# Designing a minibinder against a DUF2255 family protein

The target is a DUF2255 family protein from a Chloroflexota bacterium.

Target sequence: MKGMAKKSEDLLWKLAESDEVDIETRRDAKSPLHRTTIWIVPTEDGIYIRSYKGKKGRWYQEAIANPHVTIRVGRRKGAARAEPEHSPLVIRAVNAAYRKKYGERWPEETKEMFKRSILPTTLRLTPA

Starting binder sequence: SLSAAIRERLEADGERYAEEEYRELAERRARGESDDDVEVEDPVLAPLVGKSPAQRRAYLRNNPEVYRELYRIFLEDNEGEEGLAYHRSQ

Computed backbone of the complex, before any changes:
Amino acid sequence: MKGMAKKSEDLLWKLAESDEVDIETRRDAKSPLHRTTIWIVPTEDGIYIRSYKGKKGRWYQEAIANPHVTIRVGRRKGAARAEPEHSPLVIRAVNAAYRKKYGERWPEETKEMFKRSILPTTLRLTPA
Amino acid sequence: SLSAAIRERLEADGERYAEEEYRELAERRARGESDDDVEVEDPVLAPLVGKSPAQRRAYLRNNPEVYRELYRIFLEDNEGEEGLAYHRSQ
Repeated sequence: MKGMAKKSEDLLWKLAESDEVDIETRRDAKSPLHRTTIWIVPTEDGIYIRSYKGKKGRWYQEAIANPHVTIRVGRRKGAARAEPEHSPLVIRAVNAAYRKKYGERWPEETKEMFKRSILPTTLRLTPA
Repeated sequence: SLSAAIRERLEADGERYAEEEYRELAERRARGESDDDVEVEDPVLAPLVGKSPAQRRAYLRNNPEVYRELYRIFLEDNEGEEGLAYHRSQ
């Protein structure tokens, strides 16, 4: 029982090691799939993503309407559930994770993720 | 009592931090700058910005983990003599 949940969680964590991942989203089962390249960060508690276009981003709107998404790196893929994260303490930890992973290599792009319009798009990914 | 006095001080400090951030956003708007582009320096304070005193109190009442974090920030900001003086006066 936990072995299956751990294997699914391990896959998602491994995919999150990549600098960029593709997220596949669709508004519902009858709608077209869209694939978008995004950043992804681990914290002690989980794996998080944000829309750099804020709430107007198509993949974000689709993920809100349909939380069942797929994360891809090359040929590897993992099914996940994306749910909004609004805890200010978690959001602070997610900011620290962005700084740790991207801040030295892409300092200006990393700062974009901390904008007032972007923070509310924080989604937690859990294995589906 | 001591617990109530500490709580009252923390609420006042939280409102001060929120009002300072609100003022900075207003100044940016006066210069014609978008709020959307403002970097949020401390996500713990961001939910308090733009709320009335009653709304801020309600928010903190419903989010005790934020309330405790504001207390921790207060202690760090008052390090050294100021922090010790505050505690000694209690």

Every structure and every change in binding described here comes from computation, not measurement.

## Glu39→Asp and Glu69→Gln

Problem: The starting binder is our first reference, the design to beat. It cannot be placed reliably on the target, so its loop residue Glu39 and helix 4 residue Glu69 have no known partners. What comes of shortening one and neutralizing the other?

Solution: The modelled interaction gets weaker. This candidate's placement is also uncertain, leaving no contacts to explain why.

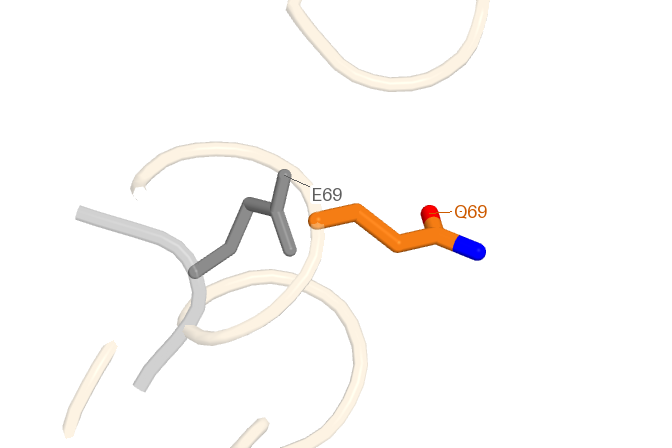
Glu69→Gln, with the old binder laid onto the new pose and no target residue near enough to draw; close-ups show old side chains in gray, new ones in orange and target residues in blue. Only one of the repeated predictions is pictured each time, with dashes for its possible hydrogen bonds; some don't hold up in repeat predictions, and the text doesn't count them.

## Tyr59→Leu and Glu65→Met

Problem: Binder residues Tyr59, in helix 3, and Glu65, in helix 4, likewise have no known partners. Do two aliphatic replacements help?

Solution: Predicted binding stays about level, so the reference stands. Met65 rests against the target's Pro88 and Leu89, a plausible nonpolar match, while Leu59 finds no lasting contact.

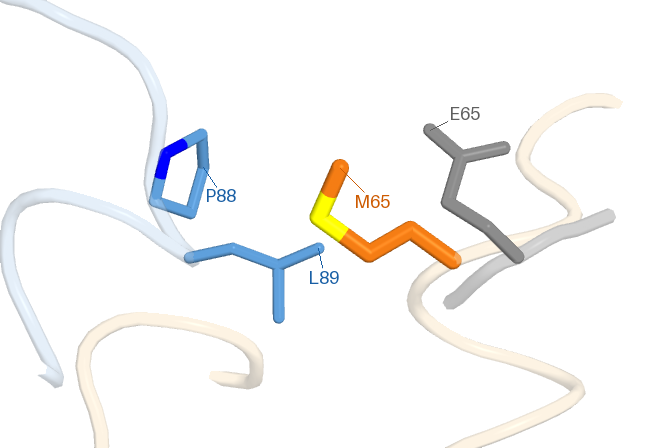
Glu65→Met beside target Pro88 and Leu89, with the old binder laid onto the new pose.

## Asp37→Glu and Pro43→Thr

Problem: These swaps lengthen an acid in the binder's loop and remove a proline ring from helix 2, neither with established contacts. How does the candidate fare?

Solution: The pair is expected to hurt. The binder still has no dependable position, so the cause is unclear.

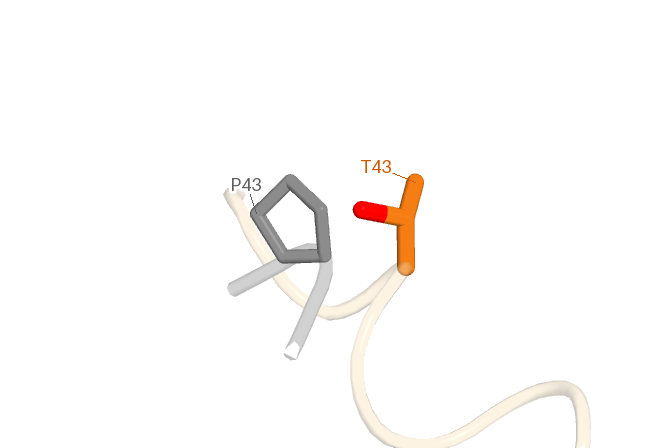
Pro43→Thr, with the old binder laid onto the new pose and no target residue within drawing range.

## Glu39→Lys and Glu65→Gln

Problem: In the still unplaced binder, one swap reverses a loop charge and the other neutralizes an acid in helix 4. Is a less negative binder favored?

Solution: Here the modelled interaction weakens. No trustworthy arrangement emerges to show which swap is responsible.

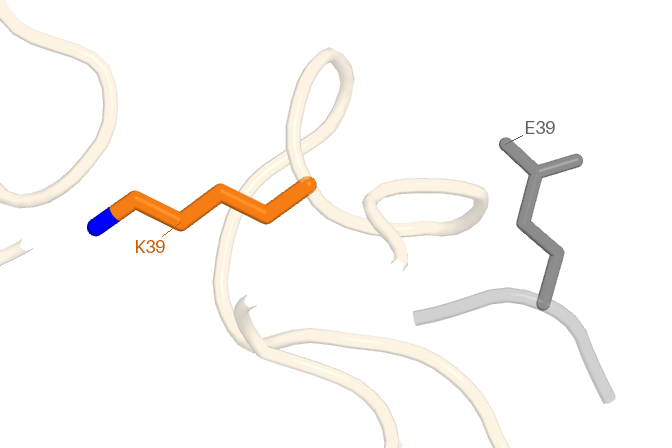
Glu39→Lys, with the old binder laid onto the new pose and no target residue close enough to show.

## Glu41→Asn, Pro47→Val and Gln55→Glu

Problem: These swaps fall in the binder's loop, helix 2 and helix 3, where the old residues have no known contacts. What do they do together?

Solution: The modelled interaction gets much stronger, and this candidate becomes the reference. Val47 sits against the target's Pro88, Asn41 grazes Arg99, and Glu55 has no stable partner. Valine may supply a useful nonpolar contact, and removing proline may steady helix 2, but no swap can take sole credit.

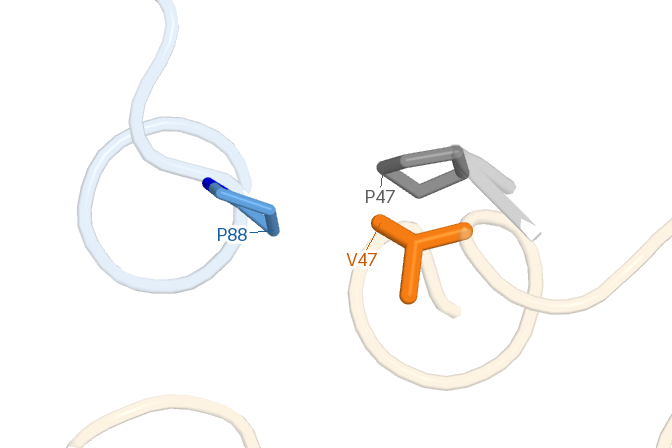
Pro47→Val beside the target's Pro88.

## Leu25→Gln and Ile73→Trp

Problem: The binder's Leu25, in helix 1, just brushes the target's Arg116, and Ile73, in helix 4, brushes Arg92. Can a polar amide and a large ring make more of these contacts?

Solution: Predicted binding falls sharply, and the binder's placement becomes uncertain again. Such light contacts explain little. The old hydrophobic side chains may support the binder's own fold.

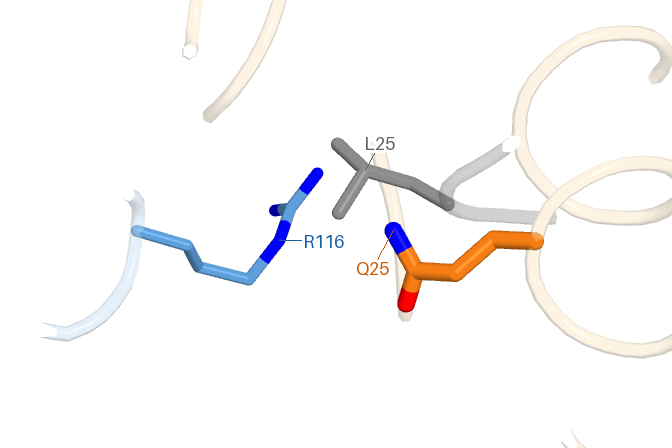
Leu25→Gln with the target's Arg116.

## Glu39→Ile and Glu79→Phe

Problem: The binder's Glu39 lightly touches the target's Lys111, Phe114 and Lys115, while Glu79, in helix 4, has no regular partner. What happens when both acids turn hydrophobic?

Solution: The swaps are expected to help, and both enter the reference. Ile39 lies against Lys111 and Lys115, whereas Phe79 makes no steady contact. Lysine has a long hydrocarbon stem beneath its charge, which may suit isoleucine, although Phe79 could contribute indirectly.

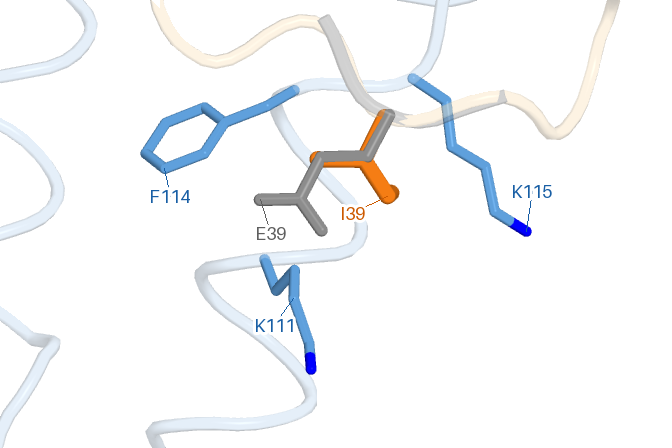
Glu39→Ile among the target's Lys111, Phe114 and Lys115.

## Ile39→Val and Asn41→Lys

Problem: The binder's Ile39 leans on those two lysines, and Asn41 now makes a backbone hydrogen bond to the target's Arg99. Does it matter if one shrinks and the other turns positive?

Solution: The prediction hardly moves, and the reference is unchanged. Val39 only skims Lys111, Phe114 and Lys115, and Lys41 skims Arg99. Neither the closer packing nor the hydrogen bond appears essential.

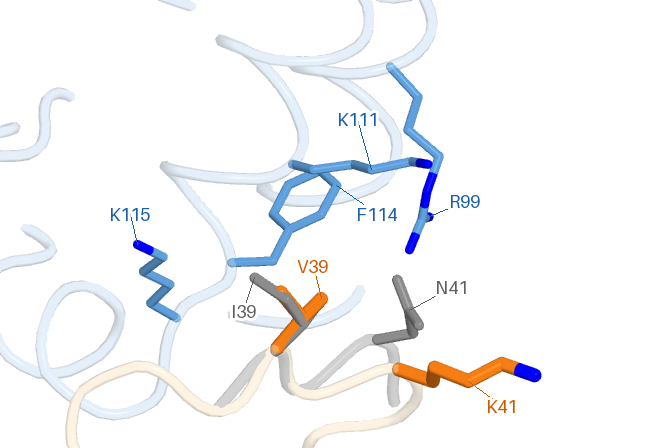
Ile39→Val and Asn41→Lys with the target's Arg99, Lys111, Phe114 and Lys115.

## Val44→Ala and Glu65→Arg

Problem: The binder's Val44, in helix 2, nestles against the target's Pro88, Leu89 and Arg92, and Glu65 touches Leu89. What follows from trimming the valine and reversing the acid's charge?

Solution: The modelled interaction gets far weaker. Ala44 retains only a faint touch on Pro88, and Arg65 has no lasting partner. Elsewhere, binder Ile39 loses its packing with Lys111, and binder Arg72 is no longer close to the like-charged Arg92. Alanine probably leaves the helical patch underfilled, though added positive charge may also be unwelcome on this basic surface.

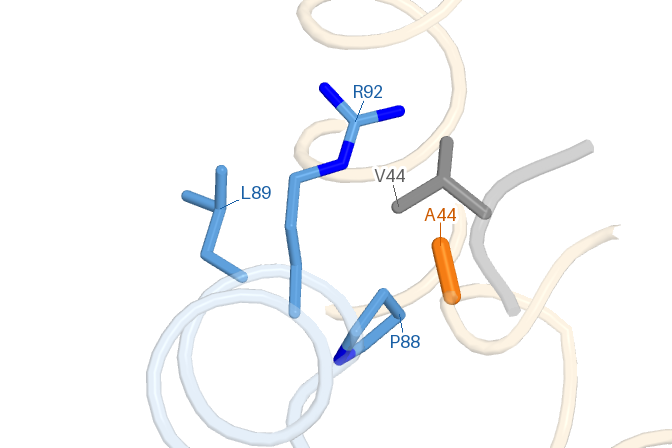
Val44→Ala with the target's Pro88, Leu89 and Arg92.

## Leu10→Phe and His87→Phe

Problem: Neither Leu10, in the binder's helix 1, nor His87, in helix 5, consistently touches the target. Can phenylalanines there make a difference?

Solution: Predicted binding strengthens, making this the reference. Neither ring gains a steady contact. However, binder Asp37 forms a salt bridge with the target's Lys115, binder Arg29 no longer lies near the like-charged Arg116, and Asn41 loses its hydrogen bond to Arg99. The swaps may act through the binder's fold, adjusting how its loop meets the target.

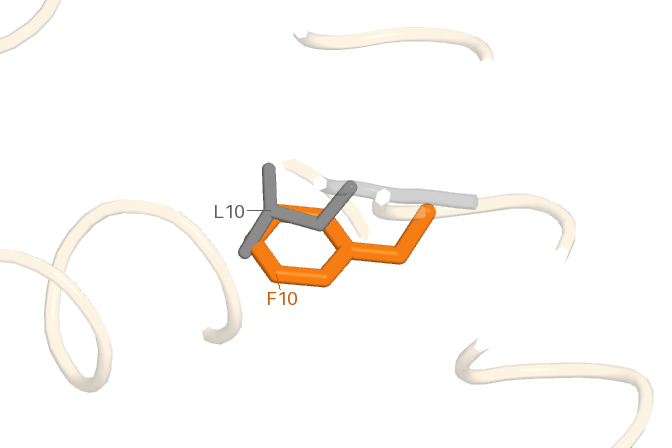
Leu10→Phe, with no target residue near enough to draw.

## Asp36→Glu and Val44→Ala

Problem: The binder's Asp36 lies against the target's Ser117 and hydrogen-bonds to it, including backbone to backbone. Val44 covers Pro88, Leu89 and Arg92. How does a longer acid fare alongside a smaller hydrophobe?

Solution: The pair is expected to hurt badly, and the binder can no longer be placed reliably. Ala44 is shared with an earlier large loss, making it a suspect, but Glu36 could also upset the loop's fit.

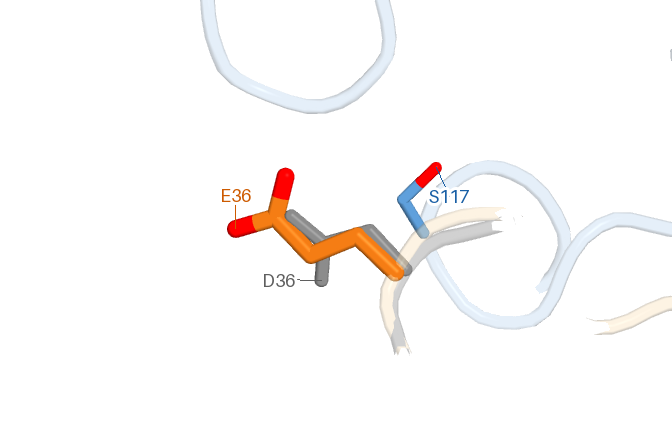
Asp36→Glu with the target's Ser117.

## Tyr22→Glu and Ala54→Glu

Problem: The binder's Tyr22, in helix 1, and Ala54, in helix 3, have no persistent target contacts. What do two more acids bring?

Solution: The modelled interaction gets stronger, and both swaps carry forward into the reference. Neither glutamate finds a steady partner, and binder Asp35 stops packing against the target's Arg116, so contacts do not explain the gain. Extra negative charge may complement the site's lysines and arginines from a distance.

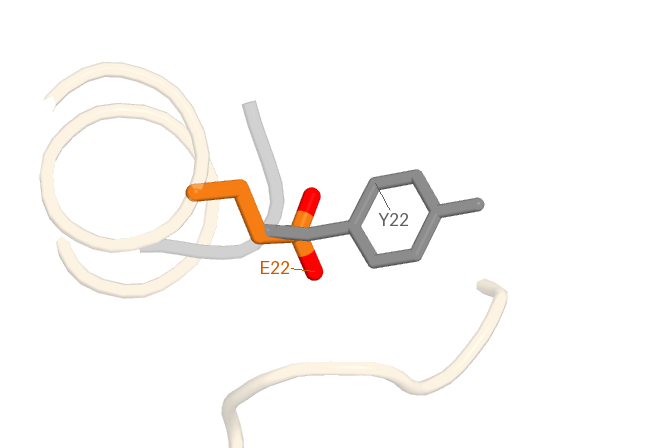
Tyr22→Glu, with no target residue within drawing range.

## Pro43→Gln and Val44→Ile

Problem: The binder's Pro43 rests on the target's Ile91 and Arg92, next to Val44 on Pro88, Leu89 and Arg92. Do larger side chains fill this area better?

Solution: A large drop in binding is predicted, with no dependable placement. Isoleucine may crowd a space that fits valine, or glutamine may be a poor substitute for proline's compact, nonpolar ring.

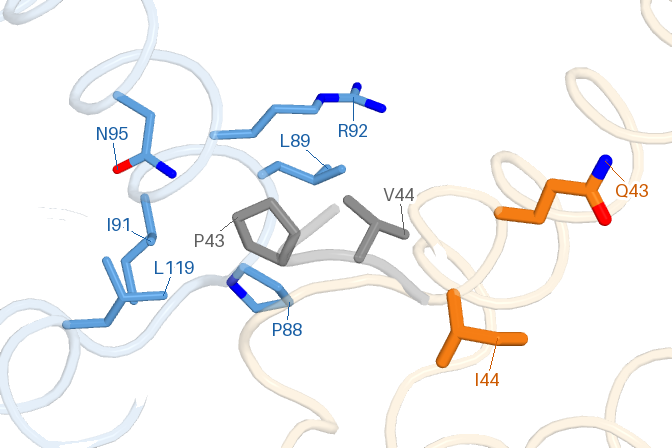
Pro43→Gln and Val44→Ile laid onto the earlier design's pose, with target Pro88, Leu89, Ile91, Arg92, Asn95 and Leu119.

## Asp13→Ser, Glu24→Arg and Arg57→Gln

Problem: The binder's Asp13 and Glu24, in helix 1, and Arg57, in helix 3, all lack regular target partners. Does rearranging their charges matter?

Solution: The swaps are expected to make little difference and are not kept. The new residues also stay out of steady contact. Since the binder becomes less negative without a clear cost, net charge alone seems a poor guide.

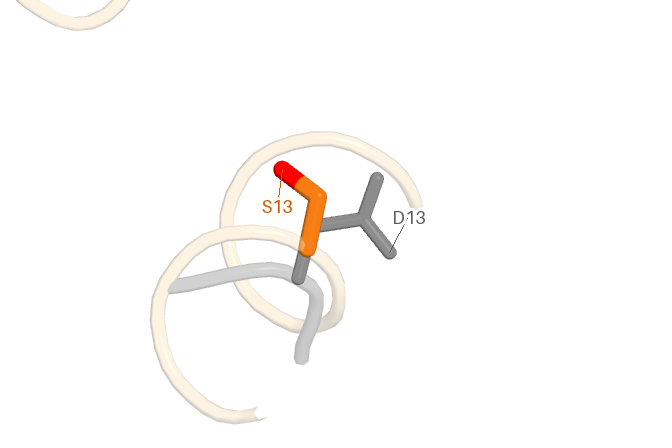
Asp13→Ser, with no target residue close enough to show.

## Ile39→Leu and Val44→Met

Problem: The binder's Ile39 contacts the target's Lys111 and Lys115, while Val44 contacts Pro88, Leu89 and Arg92. Can other hydrophobic shapes do these jobs?

Solution: The modelled interaction becomes much weaker, and the placement is uncertain. Every candidate that replaces Val44, whether with something smaller or larger, has fared far worse, suggesting a snug fit. Each carries a second swap, though, and Leu39 may share the blame here.

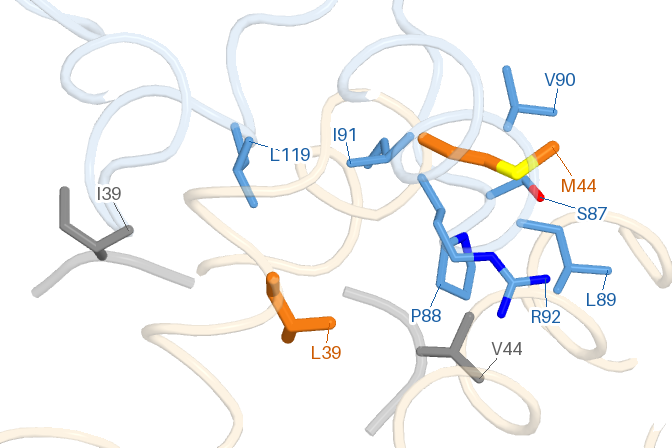
Val44→Met and Ile39→Leu laid onto the earlier design's pose, with target Ser87, Pro88, Leu89, Val90, Ile91, Arg92 and Leu119.

## Ser3→Ala, Gly14→Arg and Val38→Asp

Problem: The binder's Ser3 and Gly14, in helix 1, have no steady contacts, while Val38 hydrogen-bonds backbone to backbone with the target's Arg116. What results when these swaps include an acid beside that arginine?

Solution: Together they are expected to hurt greatly. Asp38 keeps the backbone bond but gains no salt bridge, and binder Asp35 loses its own with Arg116. Ala3 and Arg14 find no partners. Aspartate may favor the extended loop shape less than valine, or Arg14 may disturb the fold; the contacts do not settle it.

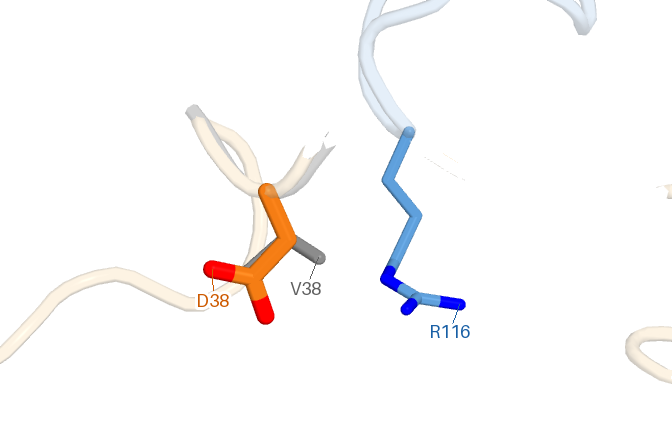
Val38→Asp with the target's Arg116.

## Asp36→Ile and Val66→Pro

Problem: The binder's Asp36 touches and hydrogen-bonds to the target's Ser117, and Val66, in helix 4, rests on Pro88. How do two nonpolar replacements fare?

Solution: Predicted binding is far weaker, with no reliable arrangement. Proline lacks the backbone NH that helices use for hydrogen bonding and may distort helix 4, while isoleucine may fit poorly beside Ser117. Either could account for the loss.

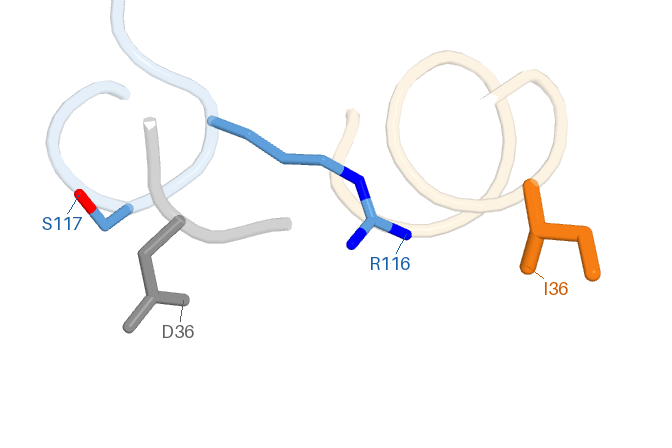
Asp36→Ile laid onto the earlier design's pose, with the target's Arg116 and Ser117.

## Asp37→Glu and Asn41→Gln

Problem: The binder's Asp37 lies against the target's Lys115 and forms a salt bridge with it, while Asn41 grazes Arg99. What if each grows by one carbon?

Solution: The modelled interaction is essentially unchanged, and the reference stays. Glu37 keeps the bridge but approaches the target's like-charged Glu112, and Gln41 still only grazes Arg99. Binder Val38 gains packing with Arg116, while Asp35 loses its bridge to Arg116 and Ile39 its packing with Lys111. These shifts may roughly cancel.

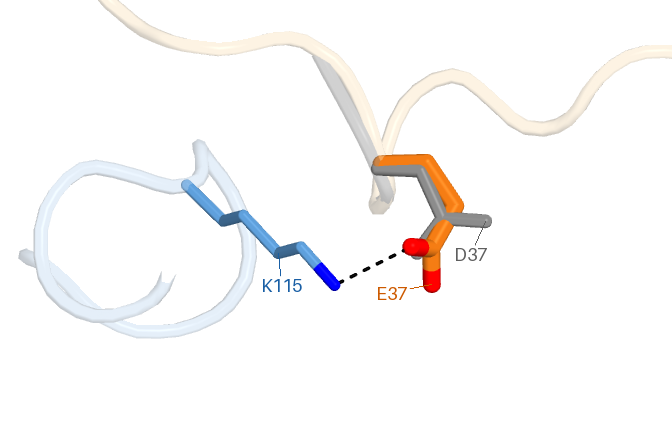
Asp37→Glu with the target's Lys115.

## The best design

The best design carries Leu10→Phe, Tyr22→Glu, Glu39→Ile, Glu41→Asn, Pro47→Val, Ala54→Glu, Gln55→Glu, Glu79→Phe and His87→Phe. It is predicted to bind far more strongly than the start, with a confidently modelled interface.

Final sequence: SLSAAIRERFEADGERYAEEEERELAERRARGESDDDVIVNDPVLAVLVGKSPEERRAYLRNNPEVYRELYRIFLEDNFGEEGLAYFRSQ

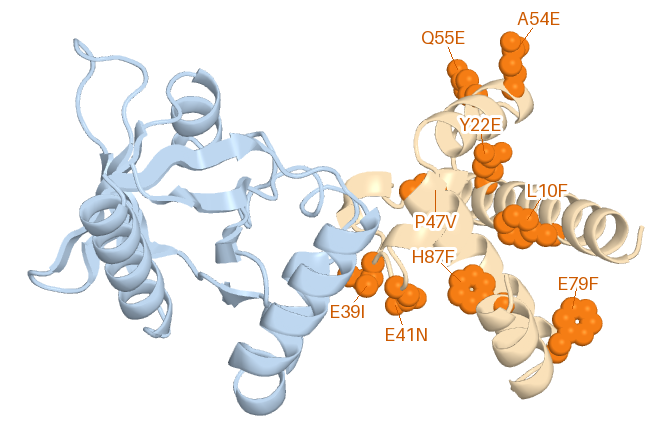
The whole final complex, with the target in pale blue, the binder in pale orange and side chains that differ from the start as orange spheres.

## What this target wants from a binder

On the target's helix, the predictions favor compact nonpolar side chains. Binder Val44, Val47 and Val66 gather around Pro88, Val44 also meets Leu89 and Arg92, and Pro43 covers Ile91 and Arg92. Binder Glu65 and Glu69 rest on Leu89, with Glu69 forming a salt bridge to Arg92. Binder Arg72 remains near that same arginine, a possible repulsion left untested.

Along the target's Phe114 to Ser117, they favor a loop that pairs by its backbone: binder Asp36 with Ser117, Val38 with Arg116, and Val40 with Phe114. Val40 also lies against Arg116 and Leu119. Acids at binder positions 35 and 37 complement Arg116 and Lys115, and a branched hydrophobe, isoleucine or valine, suits position 39 beside Lys111 and Lys115. Position 41 accepts several polar residues.

The predictions argue most consistently against resizing the binder's Val44, and also against replacing Asp36 or Pro43, placing an acid at 38, or putting proline at 66. Residues with little or no target contact, such as Leu25 and Ile73, deserve care too. Because the swaps always come in groups, each warning about a single position remains an inference.